The target is LpqN, a lipoprotein from Actinomycetes. Its site is a mostly helical surface, with a nonpolar patch flanked by an acidic stretch and by basic side chains.

Target sequence: MFRFAVPTVLTAVLISGCAGTNGSTPAATSLPGFPAQPTSTSTTAPPSAKAAPDYQKLLVTADDLSDTEDTFHQQSVQSQPDGVPGASAFFVNDEDTRAISSVVLIYPDAATAAATLKQAQATLPSLVAGGTPQPIAVGSGGIVVRGAKPEEDKSVTLMFFTVDRALVRLEFQSAIGDPTTDQFVTNVGKMQAIALRTGLATAL

Starting binder, a 76-residue minibinder: RRHRRPSRRNRNLVRLILRLLRRYLRHRGRLSSEEPRVLSLDEDVDVTVSRIPGTNRYTVSFTVDGDEYVFVLDIR

The binder's first helix lays Leu13, Leu16, Ile17 and Leu20 over a patch formed by target Met191, Ile194, Ala195 and Thr198. Binder Arg19 pairs with target Asp64, while Leu41 and Asp42, on the binder's first strand, meet target Ile194 and Arg197. All structures and binding outcomes here come from computation, and none has been measured. Mutations always refer to the binder, and the starting design is the first lead.

The first variant, L13F with R19S, ranks far worse. It yields no reliable pose, so its contacts cannot be read. Leu13 lies against target Met191 in the lead, and serine cannot reproduce Arg19's salt bridge to Asp64. Losing that bridge is a plausible cause, but the two mutations are not separated.

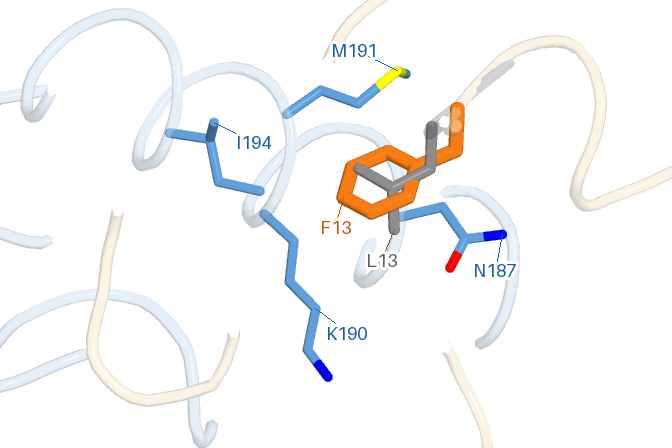
L13F near target Asn187, Lys190, Met191 and Ile194, with the variant laid onto the earlier design's pose; old side chains are gray, new ones orange and target residues blue. Throughout, dashed lines are the polar contacts of just the one model drawn; the text goes by what most predictions agree on, which may be fewer bonds.

N12Q with Y24F ranks about the same as the current lead. Asn12 hydrogen bonds to the target backbone at Asp64 and Ser66, whereas the longer glutamine bonds to the backbone of Asp64 and Leu65 and reaches Asn187. Phe24 only grazes target Thr202, where tyrosine was packed. The gains and losses may simply balance.

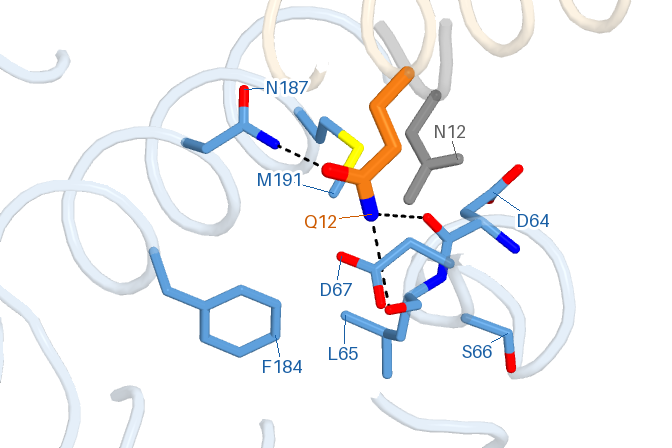
N12Q beside target Asp64 through Asp67, Asn187 and Met191.

Combining L20Y, S40A and L41E ranks far lower, and the complex cannot be modelled with confidence. Tyrosine may be too bulky for Leu20's place among target Ile194, Ala195 and Thr198, and Glu41 puts a charge where leucine covered Ile194 and Thr198. Ser40 had little contact to lose, but no single mutation can be blamed.

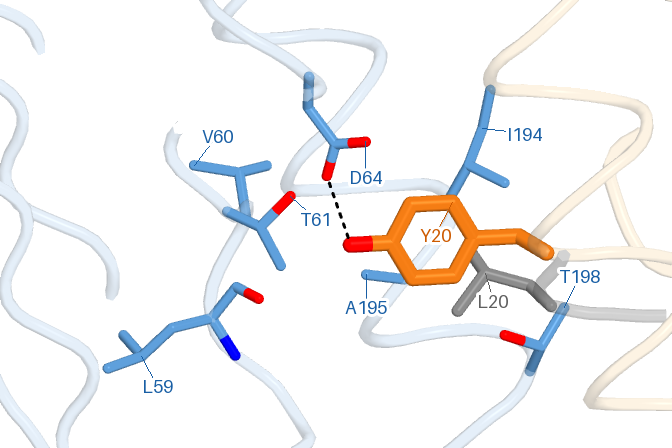
L20Y among target Asp64, Ile194, Ala195 and Thr198.

E43P leaves the ranking essentially unchanged. This loop glutamate has no persistent partner, and proline merely brushes target Arg197, consistent with a position at the margin of the site.

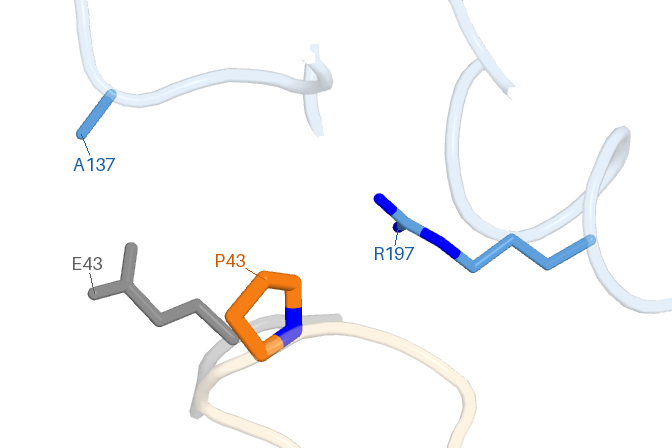
E43P near target Ala137 and Arg197.

The variant carrying I17A, R19Y and L20Q is predicted to bind far more weakly, with no dependable pose. It shortens a side chain resting on target Ile194, changes another in the same patch, and removes the charge that pairs with Asp64. Arg19 is again a suspect, and again is not tested alone.

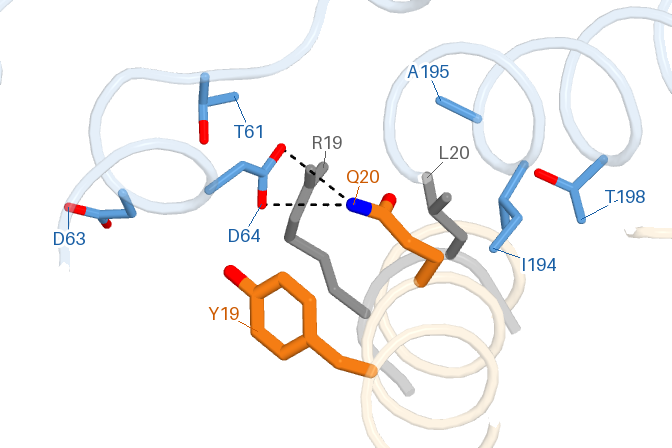
L20Q and R19Y with target Asp63, Asp64, Ile194, Ala195 and Thr198.

V45L makes no appreciable difference to the ranking. The longer side chain reaches target Ile194, which valine does not, but binder Leu13 loses its contact with Met191, perhaps cancelling the gain.

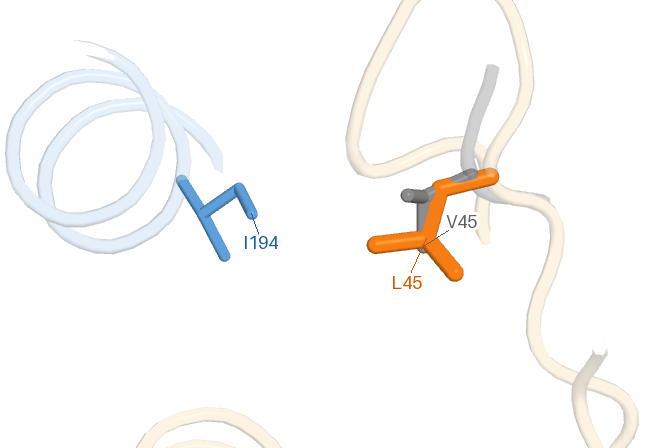
V45L beside target Ile194.

R23Q ranks level with the current lead. Arg23's hydrogen bond to the backbone of target Lys57 disappears, while binder Arg15 gains one to the backbone of Ser66. The Lys57 bond seems dispensable in this setting.

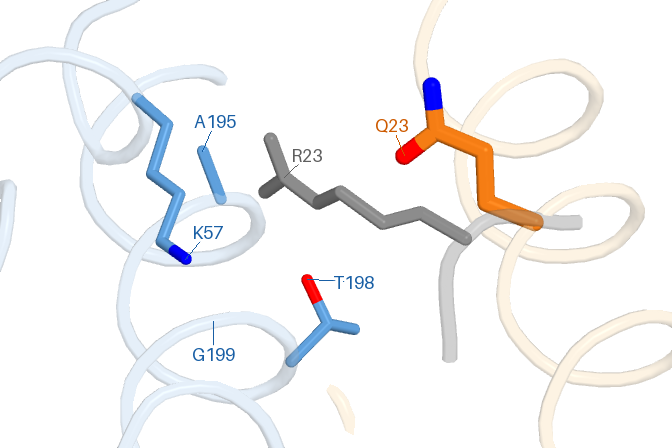
R23Q near target Lys57, Ala195, Thr198 and Gly199.

L13F with L20T is predicted to bind more tightly and becomes the current lead. Where leucine touched only target Met191, the phenyl ring spreads across Asn187, Lys190, Met191 and Ile194. Thr20 keeps only the Ala195 contact, and binder Asp42 gains a salt bridge to Lys190. Broader burial by the ring is a reasonable explanation, though it is not isolated. Phe13 can evidently be accommodated, which points to R19S in the first variant.

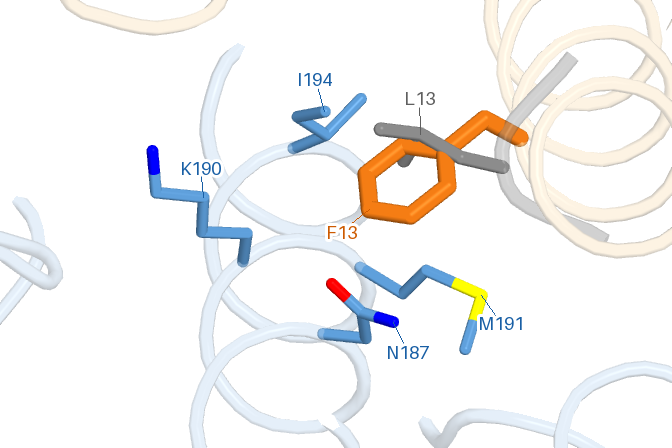
L13F against target Asn187, Lys190, Met191 and Ile194.

Adding L16H, T20Q and E43P ranks far higher, and all three are carried forward. His16 keeps leucine's packing against target Met191 and Ile194 and adds hydrogen bonds to Asp64 and the Met191 backbone. A small polar ring seems well suited to this boundary between nonpolar and acidic surfaces. Gln20 recovers the Ile194 and Thr198 contacts that threonine lacked, and binder Arg23 gains a bond to the Ala195 backbone. Pro43 stays clear of the target, so positions 16 and 20 are the likelier contributors.

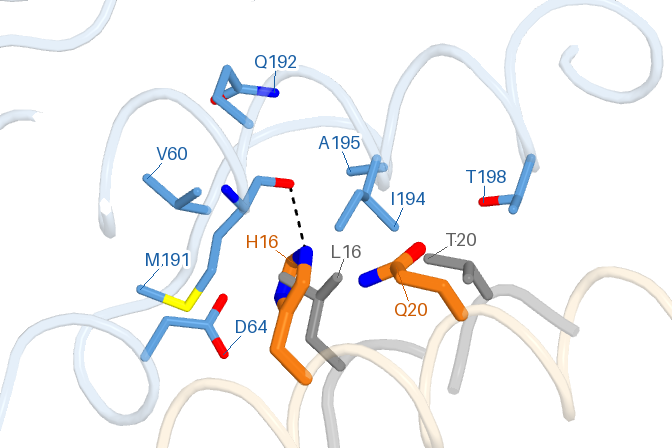
L16H and T20Q with target Asp64, Met191, Ile194, Ala195 and Thr198.

H27S is predicted to stabilize the complex, and this variant takes over as the current lead. His27 rests against target Thr202, whereas serine has no lasting partner. The contacts do not explain the improvement.

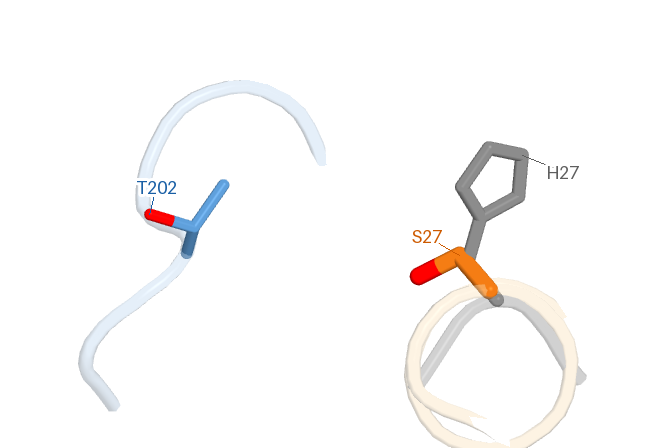
H27S near target Thr202.

With L39I, the design ranks worse. Leucine's faint contact with target Leu204 is lost, as is the hydrogen bond from binder Arg23 to Thr198. Branching closer to the backbone may subtly shift how the binder sits.

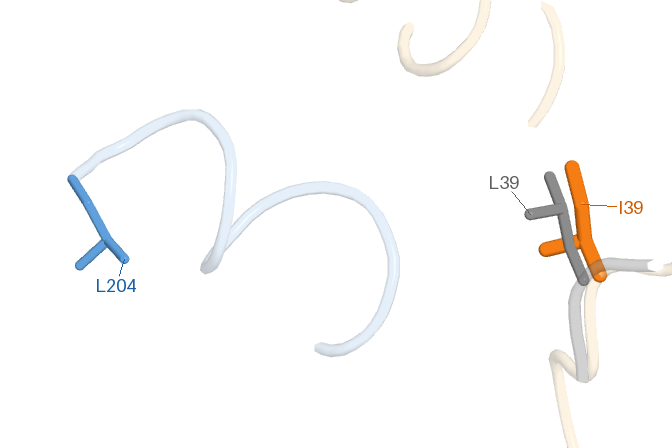
L39I beside target Leu204.

S27E with S40P ranks much like the current lead. Glu27 forms a salt bridge with target Lys57, and Pro40 settles against Leu204, which serine only skimmed. Neither addition earns a better ranking, perhaps because both lie at the rim.

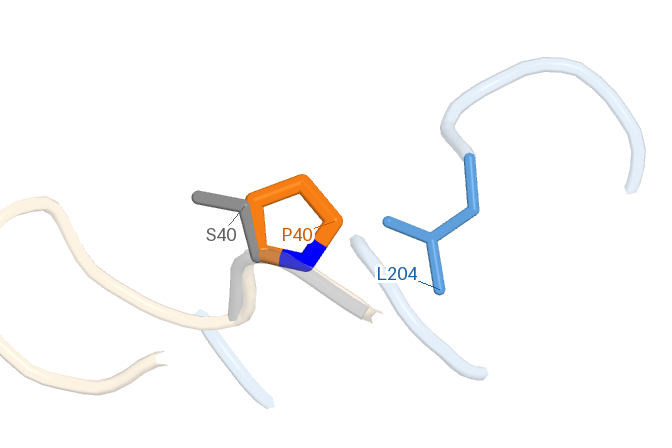
S40P beside target Leu204.

Putting S27E together with V38T and V45L produces no real shift in rank. The bridge to target Lys57 reappears, position 38 stays out of contact, and Leu45 just reaches Ile194. Binder Asp42 also pairs with Arg197, without an overall benefit.

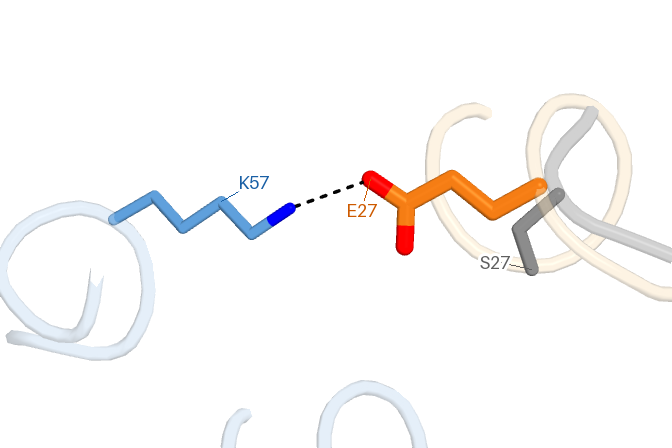
S27E near target Lys57.

R28V, L39I and T48I together are predicted to destabilize the complex. Valine cannot supply Arg28's hydrogen bond to the backbone of target Thr202, Ile39 again loses touch with Leu204, and position 48 has no steady partner before or after. Since L39I ranks worse alone, the cost of R28V is uncertain.

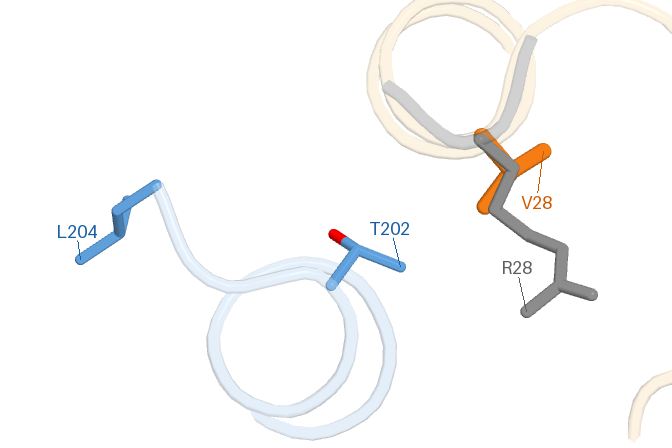
R28V with target Thr202 and Leu204.

R28A on its own ranks lower. Alanine gives up the bond to the target's Thr202 backbone and makes no replacement contact. With this position isolated, arginine's long reach and hydrogen-bond donors appear to help secure this end of the helix.

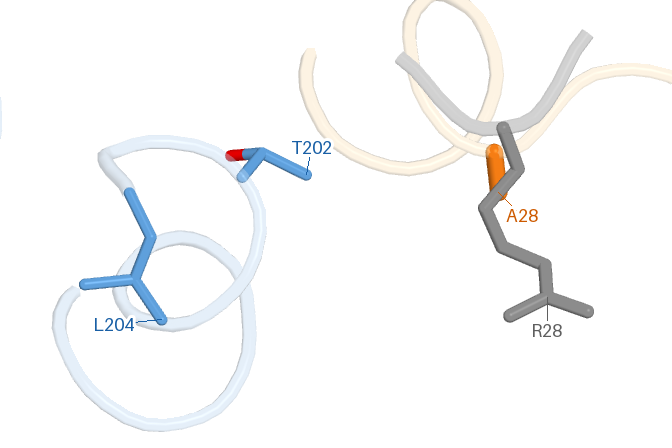
R28A with target Thr202 and Leu204.

R9Q with H16Y is predicted to bind much more weakly. Gln9 engages target Thr181, Gln183 and Asn187, more than arginine did. Tyr16 retains histidine's packing and its bond to the Met191 backbone, but loses the hydrogen bond to Asp64. Binder Gln20 also lets go of Thr198, and Arg23 of the Lys57 and Ala195 backbones. The larger ring may displace the helix, although R9Q could contribute.

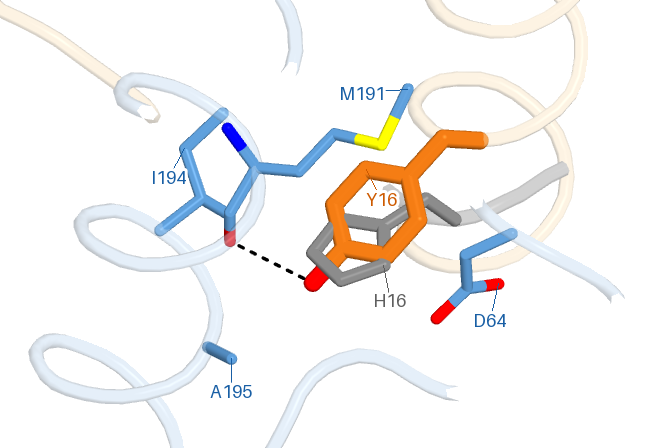
H16Y among target Asp64, Met191, Ile194 and Ala195.

S27E alone ranks on a par with the current lead. Serine has no partner, and here glutamate only grazes target Lys57, suggesting that their pairing is loose and worth little.

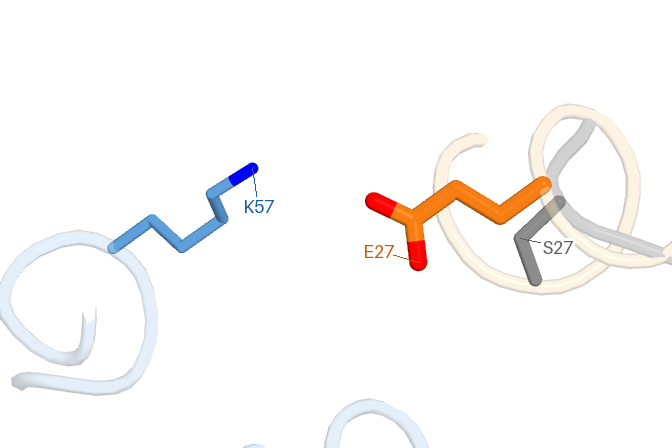
S27E beside target Lys57.

The best design overall is the lead established by H27S, which carries L13F, L16H, L20Q, H27S and E43P. It ranks far better than the start, and its interface is predicted with confidence.

Final sequence: RRHRRPSRRNRNFVRHILRQLRRYLRSRGRLSSEEPRVLSLDPDVDVTVSRIPGTNRYTVSFTVDGDEYVFVLDIR

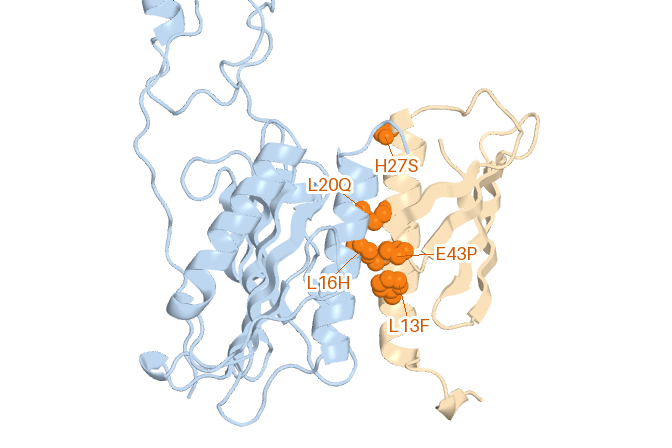
The whole final complex, with the target pale blue, the binder pale orange and side chains that differ from the start shown as orange spheres.

The predictions favor a helix that covers target Met191 and Ile194 while hydrogen bonding around their edges. On the binder, that means a broad aromatic side chain at 13, a histidine at 16 that both packs and bonds to target Asp64, and a medium-sized residue such as glutamine at 20, against Ile194, Ala195 and Thr198. These preferences are inferred from combined mutations. Single mutations support arginine at 28, bonding to the target's Thr202 backbone, leucine over isoleucine at 39, and serine over histidine at 27.

The predictions also favor keeping binder Arg19 paired with target Asp64, and nonpolar residues at 17 and 41 beside Ile194, although these were only ever changed alongside other positions. Asp42 and Asp44 complement target Lys190 in the final model. Tyrosine at 16 or 20 and glutamate at 41 appear only in variants that rank far worse and are best avoided, while extra peripheral contacts from positions 27, 40 and 45 bring no predicted gain.